Designing a small binder for the sheet edge of a DRBM domain

The surface this binder covers is the edge of a β-sheet, the sheet face beside it and a short stretch of neighbouring helix. It belongs to a DRBM domain-containing protein from the fungus Exidia glandulosa. The edge offers backbone hydrogen bonds, while the face mixes threonines and valines with a few charged residues. All structures and binding outcomes here are computed predictions, and none comes from a laboratory measurement.

The target: MATLTTSGTDNVGCVQRLNNYYQDKRIDVTKIKYVVTSNANDSAHTATLTLENYNPVKTYTGNGASKRAAREEAAKKALTALGVSTTST

The starting binder, 92 residues long: GSPPLPFVFKIKPIEEKKLMIVSEIFGIKPKEEKEIFLKAYREFVKNGISVTVDVERGGKELSVKFDAKKKEIEFLTNDEKAMKRAVEKYNQ

The predicted pose of the binder on its target:
Amino acid sequence: MATLTTSGTDNVGCVQRLNNYYQDKRIDVTKIKYVVTSNANDSAHTATLTLENYNPVKTYTGNGASKRAAREEAAKKALTALGVSTTST
Amino acid sequence: GSPPLPFVFKIKPIEEKKLMIVSEIFGIKPKEEKEIFLKAYREFVKNGISVTVDVERGGKELSVKFDAKKKEIEFLTNDEKAMKRAVEKYNQ
């Protein structure tokens, strides 16, 4: 009952905000690609985000203790480079 | 965690050229992504290091597990059509 307030995009993660940015600009969202490399015990992850709609392509990296954390850092860097205001999640 | 990926294909290590042909069917085509994938494969083959590479584009997901203990490469995906093409190409 008490969740009647809808927050804007400022409270969502950067992966979702990058996707929303592409949708708002009518850019094909399948041009957003994440590659995550994980070590054997799944404790260290490196995400490489590639924005394939650019020539040359734009690439951003993120690291984290989870695959999501690594992707979130890479997406935050991309949003910053695109001039989109970001908020931490 | 992500939901389990429904389609699974396991192979033994193969030459890099054939591995890259199979990986391109799953959409690993840009030079930067190919380099990441090849680096992981080379660590696996040459140094006996297990590595997982996950690729996500829109709603399509691929997980490639290089298992040094089993000496296996495992492809997991939610993209049935890509999996069928990859299996078919591998068996040619």
């Amino acid at each position: 009952m008490a969740t009647l307030t809808t927050s804007g995009t400022d409270n969502v993660g950067c992966v979702q905000r990058l996707n929303n940015y592409y949708q708002d600009k009518r850019i094909d969202v399948t041009k957003i690609k994440y590659v995550v490399t994980s070590n054997a015990n799944d404790s260290a992850h490196t995400a490489t985000l590639t924005l394939e709609n650019y020539n040359p392509v734009k690439t951003y990296t993120g690291n984290g203790a989870s695959k999501r954390a690594a992707r979130e850092e890479a997406a935050k860097k991309a949003l910053t480079a695109l001039g989109v205001s970001t908020t931490s999640t | 965690g992500s939901p389990p990926l429904p389609f699974v294909f396991k192979i033994k290590p193969i030459e890099e050229k054939k591995l890259m042909i199979v990986s391109e069917i799953f959409g690993i085509k840009p030079k930067e992504e190919k380099e990441i994938f090849l680096k992981a494969y080379r660590e696996f083959v040459k140094n006996g290091i297990s590595v997982t590479v996950d690729v996500e584009r829109g709603g399509k997901e691929l997980s490639v597990k290089f298992d040094a203990k089993k000496k296996e490469i495992e492809f997991l995906t939610n993209d049935e059509k890509a999996m069928k093409r990859a299996v078919e190409k591998y068996n040619q």

In the starting model, the binder's second strand runs along the target's edge, with T52, D54 and E56 pairing backbone to backbone with target S38, V36 and Y34. Binder D54 and E56 also form salt bridges with K67 and R71 on the target's helix. The binder's second helix lies over the sheet face, where its E33 meets target K33, V35 and T50, and its I36 rests on target T48.

Each round changes the template, meaning the best design so far, and is judged against it. Changes always refer to binder residues.

Round 1. V51R is predicted to leave the binder about as potent at binding the target as the template. In the binder's second strand, valine only grazes target T37 and S38, and arginine extends that light touch to N39. Binder I36 also gains contact with target V35. The new charge finds no partner, which may explain why it adds nothing. The template stays.

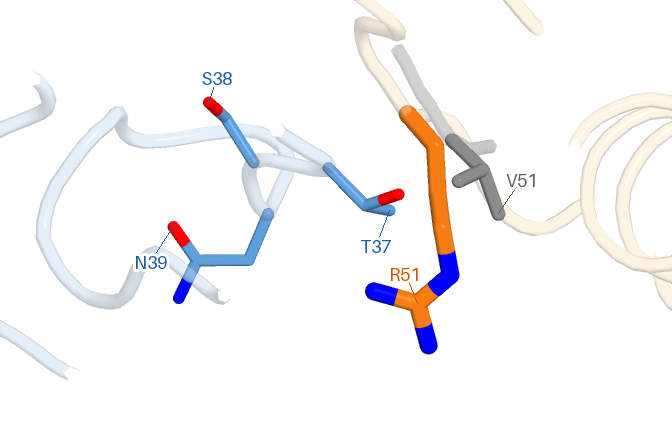
V51R beside target T37, S38 and N39, with the old side chain in gray, the new one in orange and target residues in blue. Here and below, any dashes link polar atoms that lie close in one sampled model; some don't hold up in repeat predictions, and the text doesn't count them.

Round 2. With V53L and V55I applied, modelled binding is much reduced. Both enlarge valines in the pairing strand. L53 brushes target V36 and T37 but no longer V35, while I55 lies against target K33 and V35 as valine did. Binder I36 loses its contact with target T48. Extra bulk may shift how the binder's helix sits on the sheet, though neither change can be blamed alone. Both are discarded.

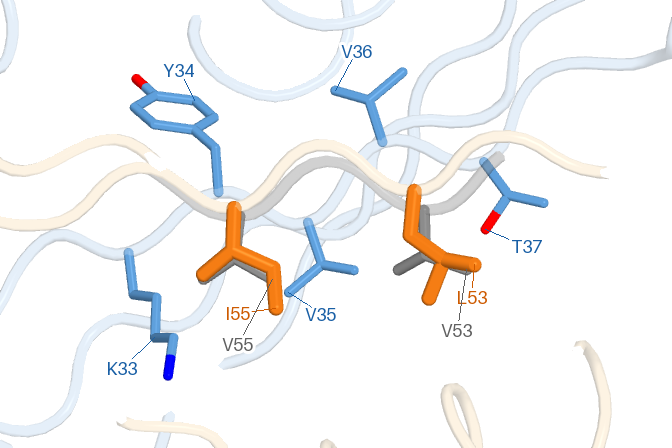
V53L and V55I alongside target K33 through T37.

Round 3. After K18F, the binder is predicted to bind tighter. This position, in the binder's first helix, has no lasting contact with the target as either lysine or phenylalanine. Elsewhere, binder I36 picks up target V35, and the backbone of binder G27 loses a hydrogen bond to target K33. These contacts do not explain the gain, which may come indirectly through the binder's own fold. K18F joins the template.

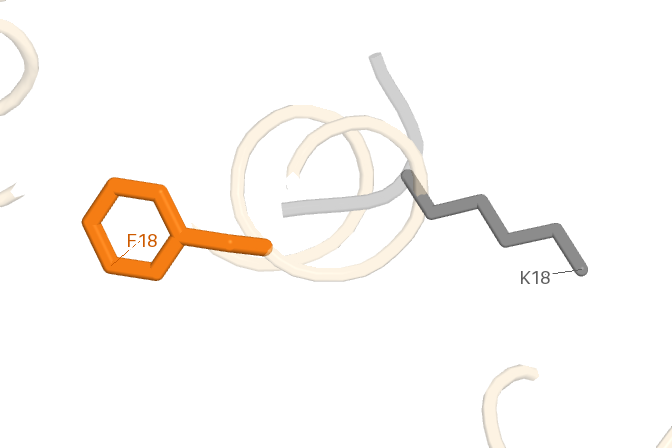
K18F, with the old binder laid onto the new pose and no target residue near enough to draw.

Round 4. The T52S and V55Y variant is a drop, predicted to bind far worse. In the pairing strand, serine keeps the backbone bond to target S38, and tyrosine touches the same target K33 and V35 as valine. The contacts therefore offer little explanation. Both changes remove a β-branched side chain, a shape that favors strands, and the ring may be awkward to fit, but their effects cannot be separated.

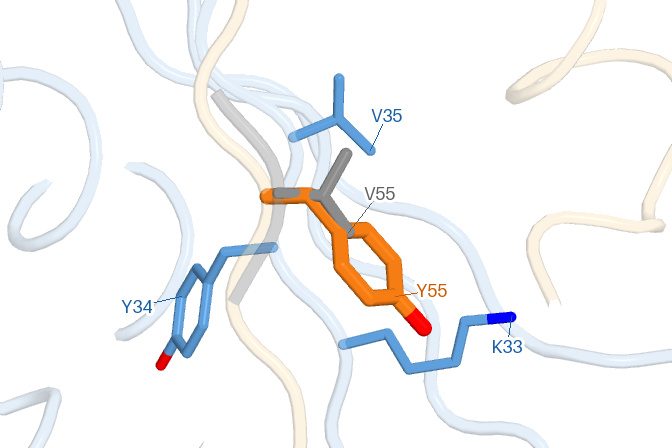
V55Y beside target K33, Y34 and V35.

Round 5. K34L and S50N together are expected to render the binder much less potent at binding the target. Position 34, in the binder's second helix, stays clear of the target throughout. In the loop before the pairing strand, serine only skims target N39 and A40, whereas N50 settles against A40 and forms a backbone hydrogen bond with it. Binder G27 also regains its bond to target K33. The added contacts leave the loss unexplained, and neither change is kept.

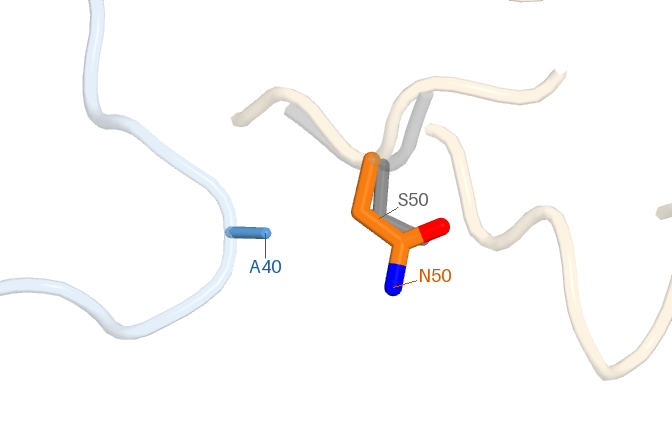
S50N next to target A40.

Round 6. With E32V and G58N applied, predicted binding is enhanced. In the binder's second helix, E32 lightly touches target T48 and T59, and valine extends that to T50 and V57. In the loop after the strand, N58 gives up glycine's faint contact with target T30. Binder P30 now rests on target E52. Meanwhile, binder E33 loses its salt bridge to target K33, binder V55 loses contact with that lysine, and binder E56 loses its backbone bond to target Y34. Valine plausibly suits this uncharged patch better than glutamate, but the credit belongs to the pair. Both enter the template.

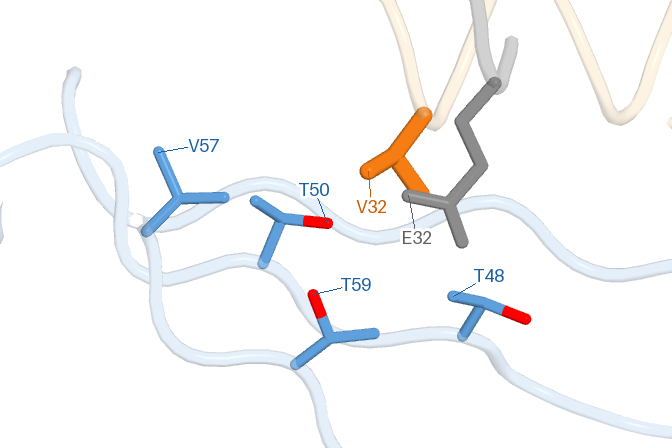
E32V over target T48, T50, V57 and T59.

Round 7. After D54Y, the binder is predicted to bind more loosely. The strand keeps its backbone bond to target V36, and the ring leans against target V36 and K67. What disappears is the aspartate's salt bridge to K67, and the added surface contact apparently cannot replace that charge pair. D54 stays.

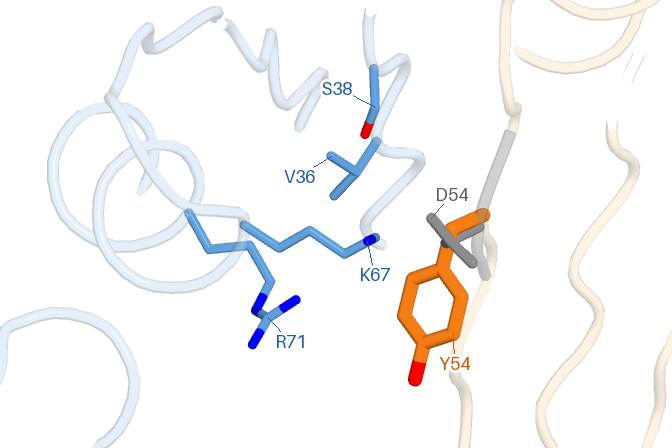
D54Y among target V36, S38, K67 and R71.

Round 8. The E33H variant is a drop, expected to bind worse. In this template, the helix glutamate lies against target K33 and V35, close to the like charge of target E52. Histidine keeps those contacts, removes the repulsion, and both touches and hydrogen-bonds to target T50. That sounds favorable, so the contacts do not account for the result. A negative charge near target K33 may help even without a steady salt bridge.

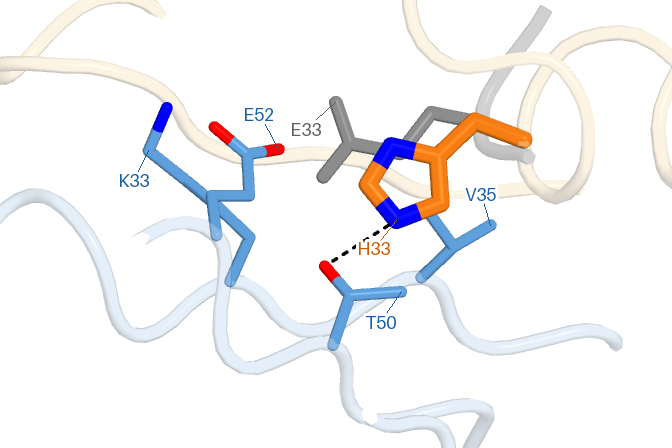
E33H facing target K33, V35, T50 and E52.

Round 9. V53T is predicted to make the binder less potent at binding the target. Valine at this strand position only brushes target V35, V36 and T37. Threonine has nearly the same shape, and its hydroxyl allows a hydrogen bond to T37. A sheltered hydroxyl must give up water, however, and that cost may outweigh the new bond. The template keeps valine.

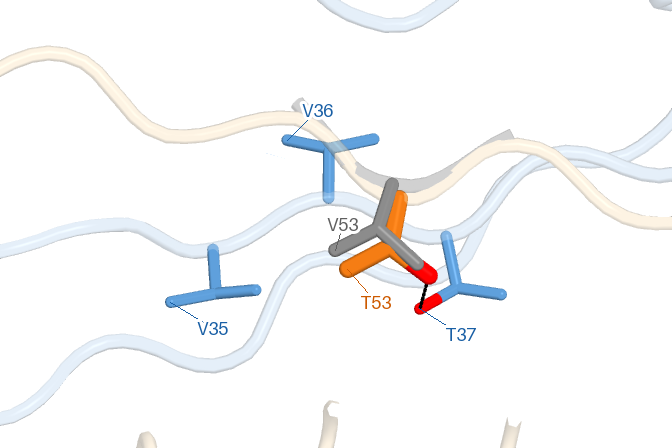
V53T beside target V35, V36 and T37.

Round 10. With T52Y applied, computed binding is sharply reduced. The backbone bond to target S38 survives, and the ring reaches target A40. The contacts lost in round 6 even return: binder E33 and V55 with target K33, and binder E56 with target Y34. None of this explains the fall. Threonine's compact, branched shape may matter to the strand, which would also fit the serine in round 4. T52 stays.

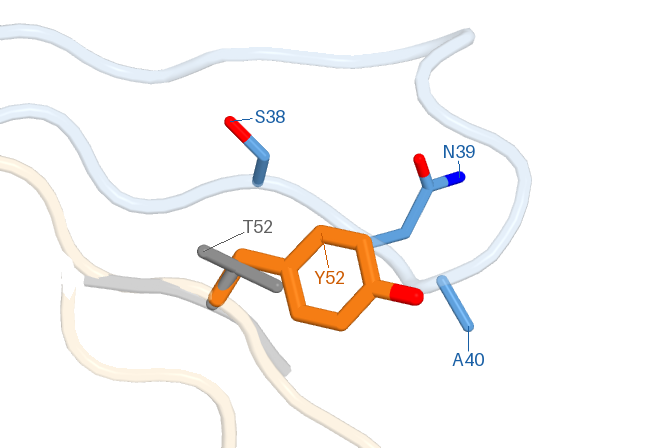
T52Y near target S38, N39 and A40.

Round 11. After V32E and V51Q, the binder is expected to bind far more loosely. The restored helix glutamate presses on target V57, replacing valine's light spread over T48, T50, V57 and T59. In the strand, Q51 adds a faint touch of target N39 to those of T37 and S38. Binder E33 loses contact with target K33. Since position 51 tolerated arginine earlier, suspicion falls on the charge at 32, though this round does not isolate it. Both changes are set aside.

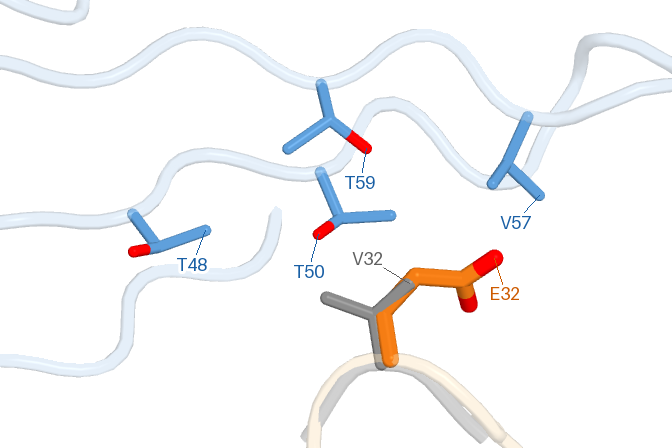
V32E over target T48, T50, V57 and T59.

Round 12. The P30H and R57G variant is predicted to bring no gain and no loss. In the loop before the binder's second helix, histidine keeps proline's contact with target E52 and adds a hydrogen bond to it. At the strand's end, glycine barely reaches target I32 and sheds both arginine's contact with target K33 and their charge repulsion. Binder E56 recovers its backbone bond to target Y34 and its salt bridge to R71, and binder N58 meets target T30. Gains and losses may cancel, and the template is unchanged.

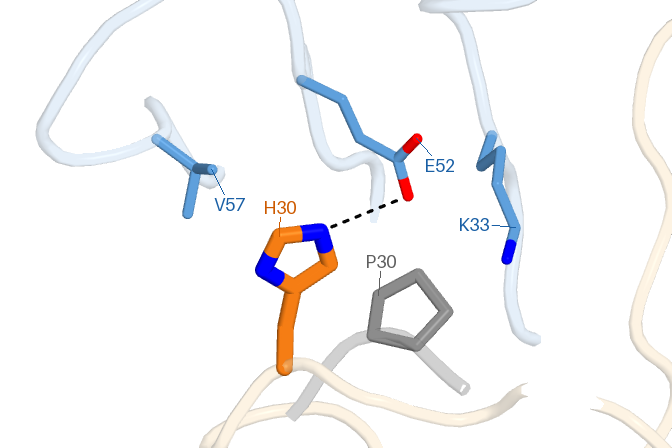
P30H near target K33, E52 and V57.

Round 13. R57L is expected to leave the binder roughly as potent at binding the target as before. In this template, arginine lies against target K33, putting positive charges side by side, while leucine makes no lasting target contact. Losing the contact and relieving the repulsion may offset each other. R57 remains.

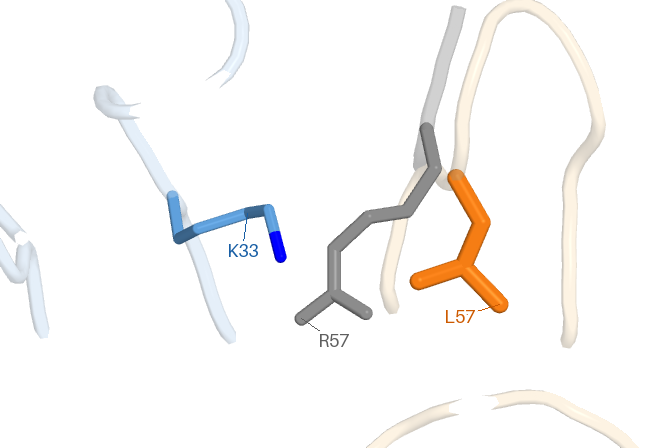
R57L beside target K33.

Round 14. With P30V applied, modelled binding is enhanced. Proline in this loop rests on target E52, and valine reaches T50 as well. Around it, binder G27 regains its backbone hydrogen bond to target K33, and binder E33 forms a salt bridge with that lysine and a hydrogen bond to target T50. Valine may cover the sheet better while freeing the loop from proline's ring, letting its neighbours settle. P30V goes into the template.

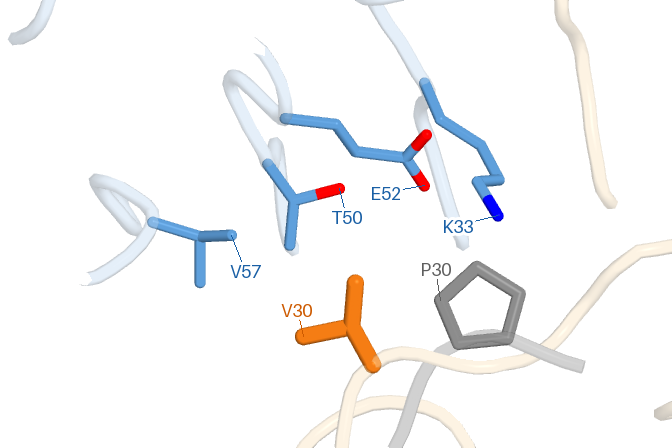
P30V against target K33, T50, E52 and V57.

Round 15. After V30T and R57L, the binder is predicted to bind more loosely. Threonine in the binder's loop keeps target E52 but loses T50. Arginine does more in this template than in round 13: besides lying against target T30 and K33, it hydrogen-bonds to the backbone of target T30 and forms a salt bridge with target E52. Leucine retains only the K33 contact. Binder V55 also loses target K33, and binder E56 its backbone bond to target Y34. The earlier neutral result therefore does not clear R57L, and either change could contribute. Neither is kept.

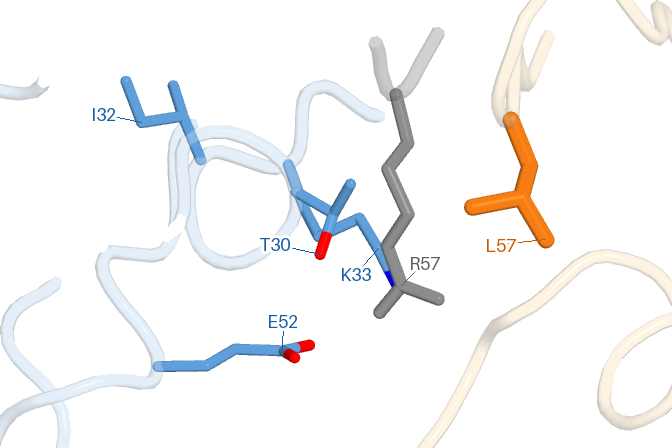
R57L among target T30, I32, K33 and E52.

Round 16. The E33G variant is a drop, predicted to bind far worse. Glutamate here lies across target K33 and V35, with a salt bridge to K33 and a hydrogen bond to T50. Glycine makes no steady target contact and may also destabilize the helix. Escaping the like charge of target E52 appears to be poor compensation.

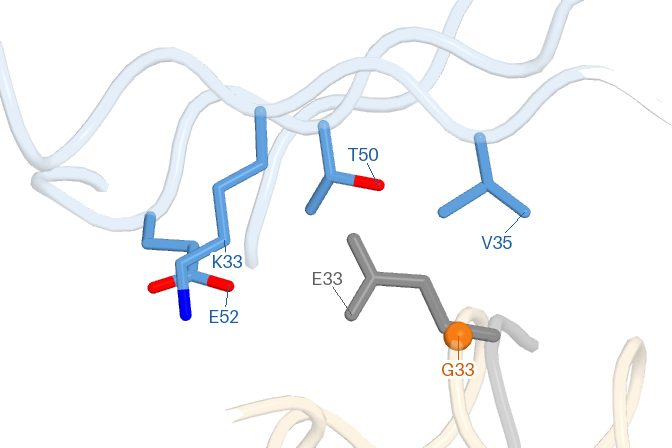
E33G opposite target K33, V35, T50 and E52.

The best design overall is the template from round 14, carrying K18F, P30V, E32V and G58N. It is predicted to bind far better than the starting design, and its interface is modelled with confidence.

The final binder: GSPPLPFVFKIKPIEEKFLMIVSEIFGIKVKVEKEIFLKAYREFVKNGISVTVDVERNGKELSVKFDAKKKEIEFLTNDEKAMKRAVEKYNQ

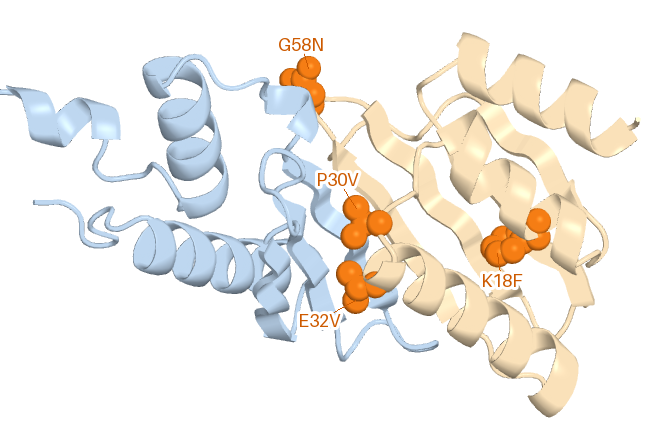
The final complex, with the target in pale blue, the binder in pale orange and side chains that differ from the start as orange spheres.

So what does this target want? The predictions favor a binder strand that pairs with the backbone of target Y34, V36 and S38. Along that strand, they favor threonine at 52, valine at 53 and probably valine at 55, although that position was only changed in pairs. Aspartate at 54 answers target K67, and the untested glutamate at 56 answers target R71. Binder R57 reaches target T30 and E52 in the final model, but was replaceable in an earlier one.

Over the sheet face, the predictions favor glutamate at binder position 33, serving target K33, V35 and T50. Around it go compact nonpolar side chains: valine at 30 against target T50 and E52, probably valine at 32, and the original isoleucine at 36 over target V35 and T48. Phenylalanine at binder position 18 seems to help from outside the interface.

The models argue against aromatic rings at binder positions 52 and 54, a hydroxyl at 53 and removing the acid at 33. Less certainly, they disfavor extra bulk at 53 and 55 and a negative charge at 32. An added contact is not enough reason to keep a change, since several variants gain hydrogen bonds and are still predicted to bind worse.